# Designing a minibinder for an AlwI family restriction endonuclease

Our target is an AlwI family type II restriction endonuclease from Campylobacter hyointestinalis, possibly just one domain of it.

Target sequence: MIYKDFLIEATMIKNKNQQLNAETTSIARHSKELQEKQKIEQRTMLIAPLIHWDVALFFKFCSKEFDSKLVPISIDAFLKLIENSPTLDCFRENYDVLINQLLLKNTDDYIDCINKTKW

Starting binder: RRLLEELRRQPPESRRFQLRALIEGLRLAARRSGGGGFSVSISDPSLFNFSEAERRQIARFSEALAASLS

In silico complex, binder last:
Amino acid sequence: MIYKDFLIEATMIKNKNQQLNAETTSIARHSKELQEKQKIEQRTMLIAPLIHWDVALFFKFCSKEFDSKLVPISIDAFLKLIENSPTLDCFRENYDVLINQLLLKNTDDYIDCINKTKW
Amino acid sequence: RRLLEELRRQPPESRRFQLRALIEGLRLAARRSGGGGFSVSISDPSLFNFSEAERRQIARFSEALAASLS
């Protein structure tokens, strides 16, 4: 049967240092642990009111370094992702397209995608 | 869907409500699809501090969202 391949963490933390220090490393570690335990590639998403530049850079680095699917997005971007997804399978597909596009972008374009819904 | 448009029009101070409603709808949709594969972690206590009226609205939006995703 279906295993859990999608980890979603939601927070209202807006403060840059709190967002960076409190959420990002623990989420990345949790994603890696689930990926190793379940032996499948884990999809991970952090959702916050706004994703600060430093947090976006950290997640982009972690995604490339660990070859894993880690995406931070704003609430607005999350809503757009859901609006474009008529089924849960579409939601998974749209997430996969999003992270593949994000990993090809420079950091400024990356931030525009996740905060300004330019995708 | 018109409910998603209503949710989008919420003012910035209502972002807490938006996030909780979206997450619960996604969780409910996943449960209805036979397990889904979603693991949702909400450690931020502000996402649990809702009035009874707000909780009823969250349930309404999450139900509509889950139906939309099926």
């Amino acid at each position: 049967m279906i295993y859990k391949d999608f980890l979603i963490e939601a927070t209202m933390i807006k403060n840059k240092n709190q967002q960076l220090n409190a959420e990002t490393t623990s989420i990345a570690r949790h994603s890696k642990e689930l990926q190793e335990k379940q032996k499948i590639e884990q999809r991970t998403m952090l959702i916050a009111p706004l994703i600060h530049w430093d947090v976006a850079l950290f997640f982009k680095f972690c995604s490339k370094e660990f070859d894993s699917k880690l995406v931070p997005i704003s609430i607005d971007a999350f809503l757009k992702l859901i609006e474009n997804s008529p089924t849960l399978d579409c939601f998974r597909e749209n997430y996969d397209v999003l992270i593949n596009q994000l990993l090809l972008k420079n950091t400024d374009d990356y931030i525009d995608c996740i905060n300004k819904t330019k995708w | 869907r018109r409910l998603l448009e209503e949710l989008r029009r919420q003012p910035p101070e209502s972002r807490r409500f938006q996030l909780r409603a979206l997450i619960e709808g996604l969780r409910l949709a996943a449960r209805r699809s036979g397990g889904g594969g979603f693991s949702v972690s909400i450690s931020d206590p502000s996402l649990f501090n809702f009035s009874e009226a707000e909780r009823r609205q969250i349930a309404r939006f999450s139900e509509a969202l889950a139906a939309s995703l099926s």

Every structure and binding effect here is a computed estimate, and only experiments could confirm it.

## 1. Positions 8 and 19

We begin with glutamine in place of the binder's Arg8 and valine in place of Leu19, and predicted affinity falls. Arg8, in the first helix, forms a salt bridge with target Glu83 and rests on Leu79; neutral glutamine keeps neither contact. Leu19, in the second helix, reaches target Ala10, Met12, Ile47 and Ile75, while the shorter valine holds only Ile75. Either loss could matter. The starting design remains the current lead.

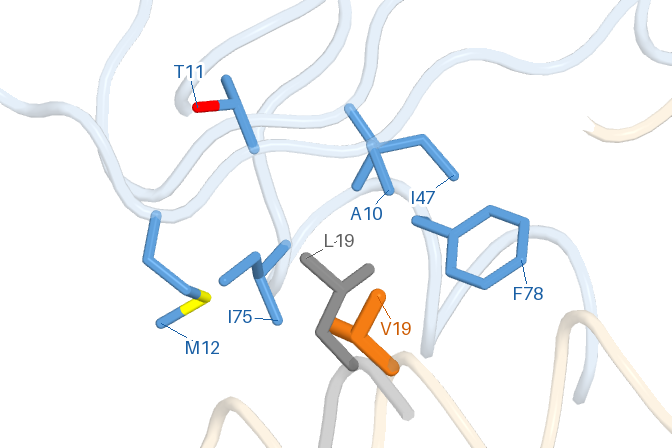
Valine in place of Leu19 near target Ala10, Met12, Ile47 and Ile75, with the old side chain gray, the new one orange and target residues blue. The close-ups each come from a single predicted structure, whose polar contacts are dashed; only those that persist from model to model count as bonds in the text.

## 2. Positions 30 and 39

Next we try arginine in place of Ala30 and threonine in place of Ser39. Computed binding goes down. Alanine grazes target Leu88, and arginine finds no lasting partner. In the binder's strand, threonine preserves serine's backbone hydrogen bonds to target Phe6 and Ile8 and its packing on Leu7. Binder Leu26 loses target Phe91, but the contacts offer no clear explanation.

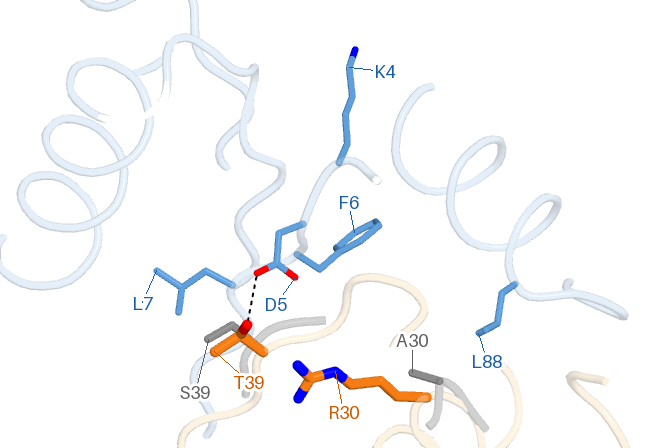
Threonine in place of Ser39 and arginine in place of Ala30, with target Phe6, Leu7 and Leu88.

## 3. Positions 36 and 70

With alanine in place of Gly36 and asparagine in place of Ser70, predicted affinity holds steady. Loop position 36 bonds to target Arg92 through its backbone, which alanine can do too. At the binder's tail, either residue only brushes target Pro86 and Thr87. We keep the current lead.

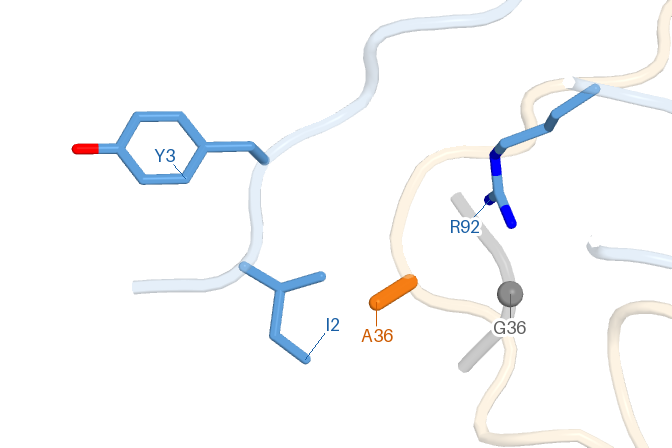
Alanine in place of Gly36, beside target Ile2, Tyr3 and Arg92.

## 4. Positions 30 and 70

This round brings phenylalanine in place of Ala30 and aspartate in place of Ser70, and computed binding hardly moves. The new ring packs against target Phe6 and Leu88, but the binder's own Phe38 loses target Leu88 and Phe91. We may simply be trading one hydrophobic contact for another. Asp70 stays peripheral, and neither substitution is kept.

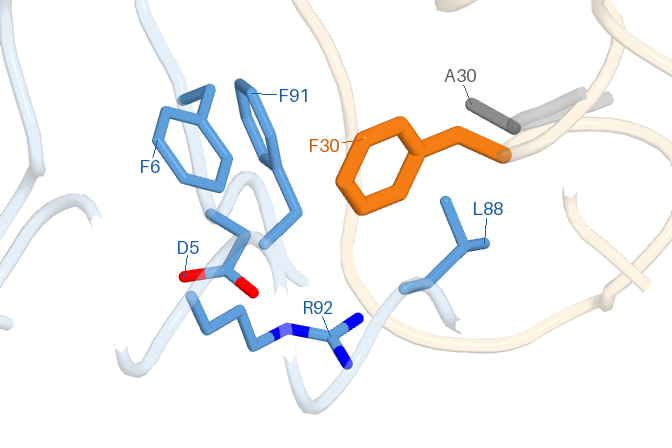
Phenylalanine in place of Ala30, near target Phe6, Leu88 and Phe91.

## 5. Positions 26 and 47

Now take aspartate in place of Leu26 and glutamine in place of Leu47. Predicted affinity falls sharply, and the binder has no reliable modelled pose. In the current lead, Leu26 sits on target Phe78 and Phe91, while Leu47, in a loop, covers target Ala10 and Met12. Burying charged or polar groups on such greasy surfaces is probably costly, though we cannot apportion the damage.

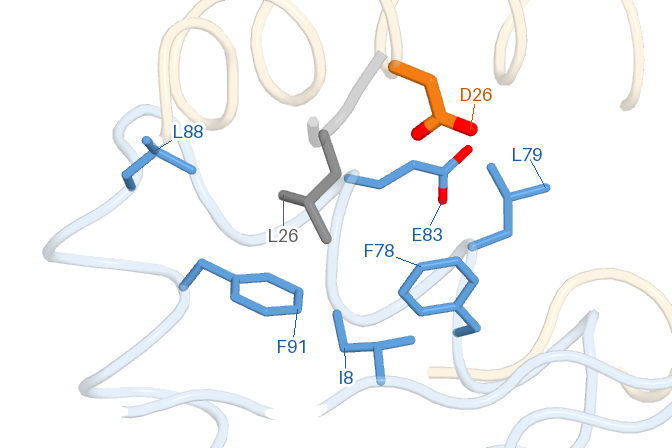
Aspartate in place of Leu26, overlaid on the earlier design's pose near target Phe78, Leu88 and Phe91.

## 6. Positions 19 and 38

Here we have serine in place of Leu19 and tyrosine in place of Phe38. Computed binding goes down steeply, again leaving no trustworthy pose. Serine is too small and polar to reproduce leucine's packing around target Ile47 and Ile75. Tyrosine adds a hydroxyl to a ring that lies against target Phe6, Ile8, Leu88 and Phe91. Either change might disrupt the fit.

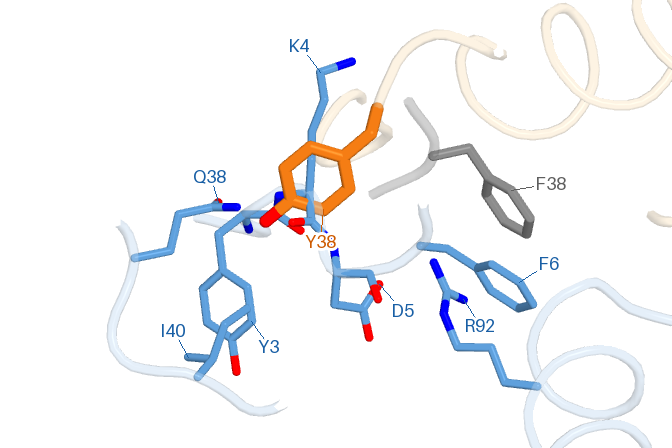
Tyrosine in place of Phe38, overlaid on the earlier design's pose near target Lys4, Phe6 and Arg92.

## 7. Positions 37 and 46

What about serine in place of Gly37 and glutamate in place of Ser46? Predicted affinity is about the same. Serine retains the loop's backbone hydrogen bonds with target Asp5 and Phe6. Glutamate leans on target Met12, which Ser46 only skims, but the pair offers no advantage and we leave it behind.

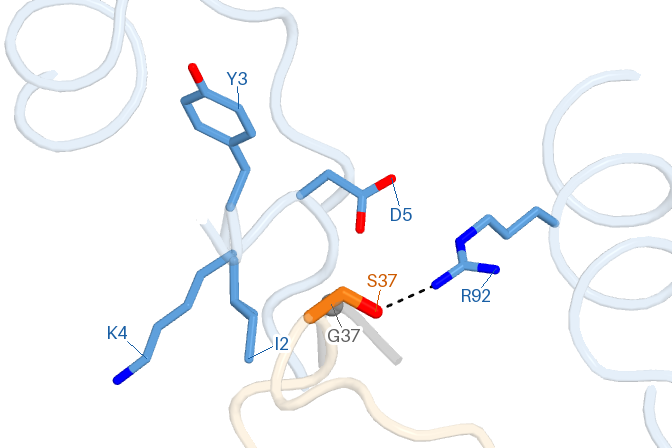
Serine in place of Gly37, beside target Lys4, Asp5 and Arg92.

## 8. Positions 19 and 36

With phenylalanine in place of Leu19 and alanine in place of Gly36, predicted affinity falls. The ring keeps leucine's partners and adds target Thr11, but binder Arg15 loses its packing on target Ile75. Ala36 still bonds to target Arg92 and was tolerated in round 3, so suspicion rests on the ring. This site seems to care about shape as well as hydrophobicity.

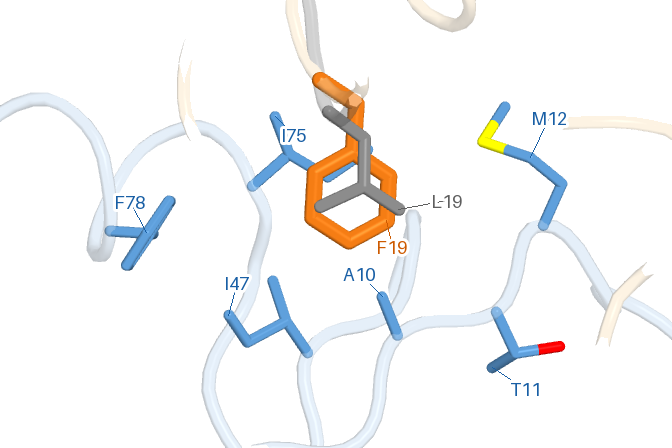
Phenylalanine in place of Leu19, among target Ala10, Thr11, Met12, Ile47 and Ile75.

## 9. Positions 4 and 30

We turn to phenylalanine in place of Leu4 and leucine in place of Ala30. Computed binding stays level. Leu4 packs on target Glu83, and the larger ring extends to Leu79 and Ile82 as well. Leu30 only grazes target Leu88, and binder Leu26 loses target Phe91. Broader coverage by the first helix does not earn this pair a place.

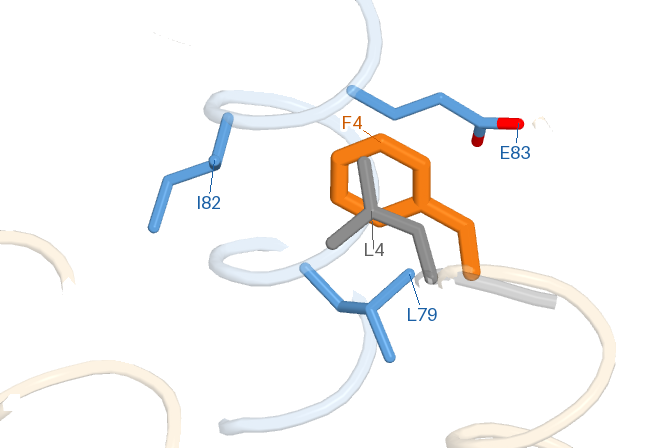
Phenylalanine in place of Leu4, near target Leu79, Ile82 and Glu83.

## 10. Positions 43 and 65

Threonine in place of Ser43 and tyrosine in place of Leu65 leave predicted affinity essentially unchanged. Threonine has a hydroxyl, as serine does, and keeps the hydrogen bond to target Glu9. In the third helix, tyrosine takes over leucine's packing on target Ile82. Both roles are preserved, and the current lead stands.

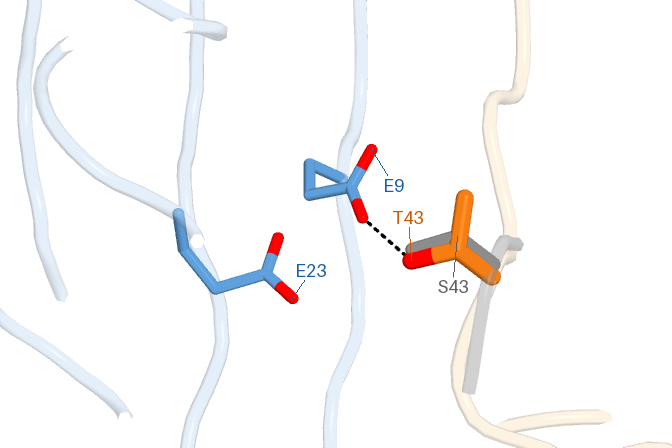
Threonine in place of Ser43, with target Glu9 and Glu23.

## 11. Positions 37 and 41

Next come serine in place of Gly37 and glutamate in place of Ser41, with little change in computed binding. Ser37 keeps the backbone bond to target Asp5 but not Phe6. Glu41 preserves the strand pairing with target Ile8 and Ala10 and packs on Leu7 and Glu9. However, serine's hydrogen bond to Glu9 gives way to neighboring negative charges, which may offset that packing. We keep neither substitution.

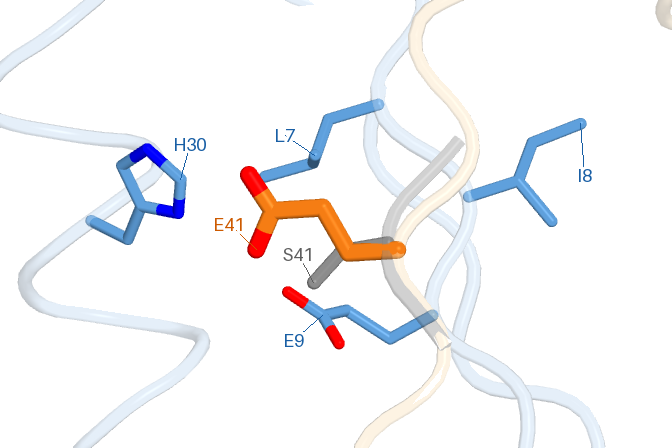
Glutamate in place of Ser41, near target Leu7, Ile8, Glu9 and His30.

## 12. Positions 15 and 38

This time we use valine in place of Arg15 and valine in place of Phe38. Computed binding goes down. Val15 packs on target Met12 and Ile75 but cannot make arginine's salt bridge to Asp76. Val38 retains target Phe6 and Ile8 while losing Leu88, Phe91 and the backbone bond to Lys4. Charge pairing and hydrophobic reach shrink together, so the cause is uncertain.

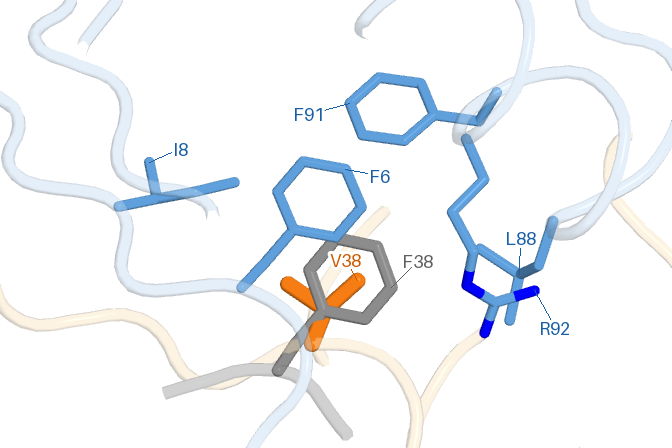
Valine in place of Phe38, with target Phe6, Ile8, Leu88 and Phe91.

## 13. Positions 39 and 68

Now consider glutamate in place of Ser39 and arginine in place of Ser68. Predicted affinity rises. Glu39 keeps the strand pairing and the contact with target Leu7, and also packs on Lys4, whose positive charge may suit it. Ser68 only brushes target Pro86, whereas the long arginine donates hydrogen bonds to the backbone of target Ile82, Glu83 and Ser85, around the end of a helix. Either could account for the gain, and we carry both forward as the current lead.

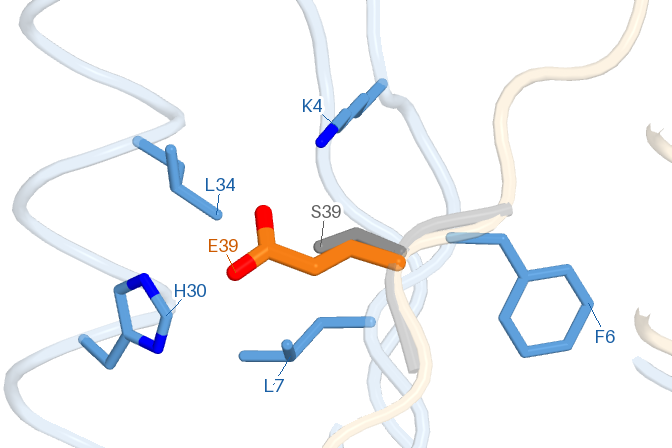
Glutamate in place of Ser39, near target Lys4, Phe6 and Leu7.

## 14. Positions 37 and 44

Into that design go tryptophan in place of Gly37 and valine in place of Asp44, and predicted affinity falls. Tryptophan keeps the backbone bonds and adds packing on target Phe6 and Leu88. Valine touches target Met12 and Ile13 but gives up aspartate's hydrogen bonds to Thr11 and the Met12 backbone. Binder Ser43 also loses its bond to target Glu9. The added hydrophobic contact apparently fails to repay these losses.

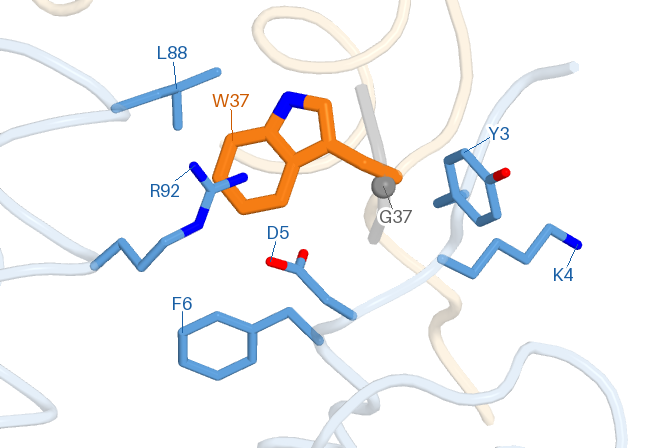
Tryptophan in place of Gly37, near target Asp5, Phe6, Leu88 and Arg92.

## 15. Positions 33 and 38

With aspartate in place of Ser33 and leucine in place of Phe38, computed binding is roughly unchanged. Asp33 packs on target Leu88, which serine only skims, though it sits near the like charge of target Asp89. Leu38 holds target Phe6 and Ile8 but loses Leu88, Phe91 and Arg92. So the ring's full reach appears dispensable here, which makes the lost salt bridge a stronger suspect in round 12. The current lead stays.

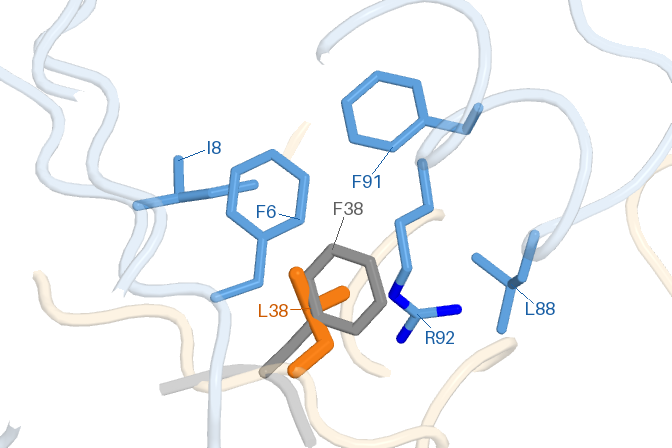
Leucine in place of Phe38, with target Phe6, Ile8, Leu88, Phe91 and Arg92.

## 16. Positions 41 and 70

We try glutamate in place of Ser41 again, now with threonine in place of Ser70. Predicted affinity neither rises nor falls appreciably. Glu41 gains a hydrogen bond to target His30 and packing on Leu7, but loses its bonds to Ala10 and Glu9 and sits near Glu9's negative charge. These effects may cancel. Position 70 has no stable contact either way, and we pass on both substitutions.

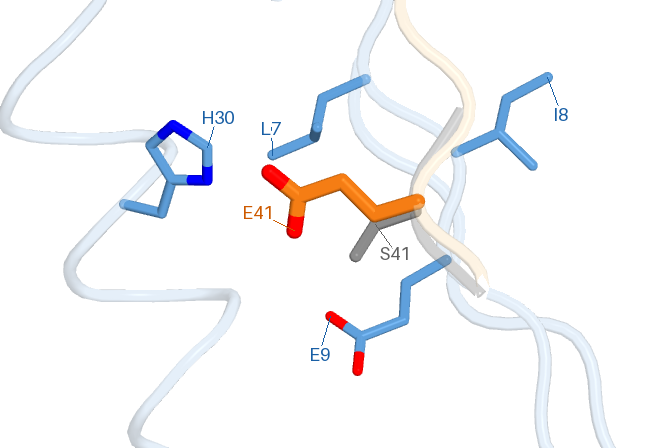
Glutamate in place of Ser41, alongside target Leu7, Glu9 and His30.

## 17. Positions 40 and 65

Here we put isoleucine in place of Val40 and valine in place of Leu65. Computed binding goes up. Their own contacts explain little: position 40 still grazes target Ile8, and position 65 still packs on target Ile82. Nearby, binder Arg68 and Leu69 gain packing on Ile82, and Arg68 also on Glu83, although it loses its bond to the Ile82 backbone. Perhaps the smaller valine lets the third helix settle differently, but Ile40 could contribute too. This becomes the current lead.

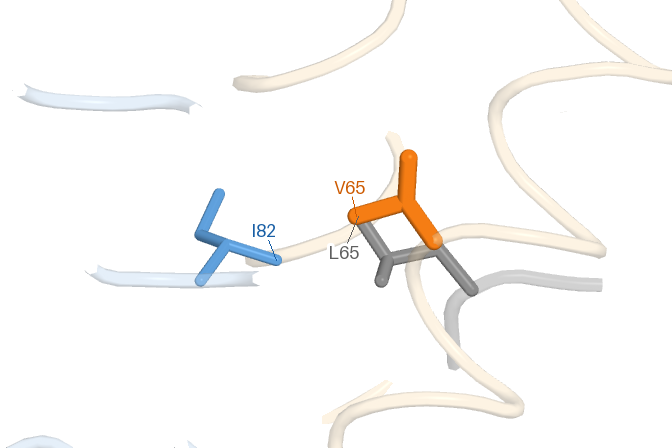
Valine in place of Leu65, beside target Ile82.

## 18. Positions 37 and 42

With alanine in place of Gly37 and aspartate in place of Ile42, predicted affinity falls. Alanine preserves the backbone bonds to target Asp5 and Phe6, and position 42 still only brushes target Ala10. Nearby, hydrogen bonds are lost from binder Gly36 to target Arg92 and from binder Ser43 to target Glu9. Since serine was tolerated at 37, a charge replacing the hydrophobic Ile42 is the likelier cause, though untested alone. We discard both.

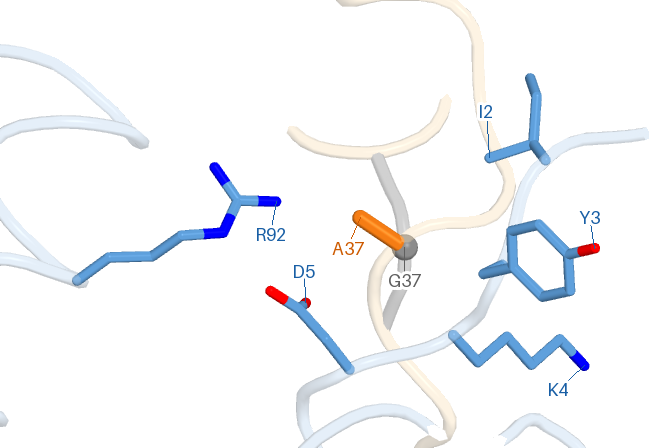
Alanine in place of Gly37, near target Lys4, Asp5 and Arg92.

## What this target wants from a binder

The best design comes from round 17. It carries Glu39, Ile40, Val65 and Arg68, with a confidently modelled interface and predicted affinity far above the start.

Final binder: RRLLEELRRQPPESRRFQLRALIEGLRLAARRSGGGGFEISISDPSLFNFSEAERRQIARFSEAVAARLS

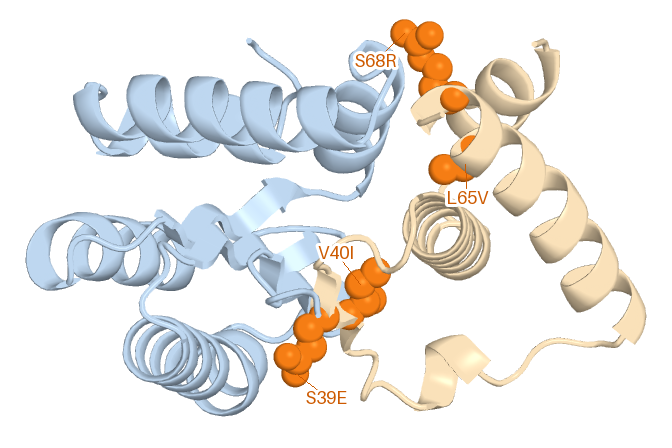
The final complex, with the target pale blue, the binder pale orange and the side chains that differ from the start as orange spheres.

The predictions favor a hydrophobic center. Binder Leu19, Leu22, Ile23 and Leu26 cover a target surface that includes Ala10, Ile47, Ile75, Phe78 and Ile82, with Leu47 on target Met12. Leucine looks best at 19, where every design with a smaller or larger residue fares worse. Position 38 suits phenylalanine, or possibly leucine, against target Phe6 and Ile8.

Beside that center, they favor backbone pairing from binder positions 37, 39 and 41 to the target stretch from Asp5 to Ala10. They also favor keeping the polar partners: binder Arg8 and Arg15 for target Glu83 and Asp76, a hydroxyl at 43 for target Glu9, and Asp44 for target Thr11. The predicted gains come in pairs, glutamate at 39 with arginine at 68, and isoleucine at 40 with valine at 65.

Finally, the predictions argue against polar residues in the hydrophobic center, against giving up salt bridges and probably against a charge at 42. Extra bulk at 4, 30 or 37 brings no computed gain in these combinations, even when it touches more of the target.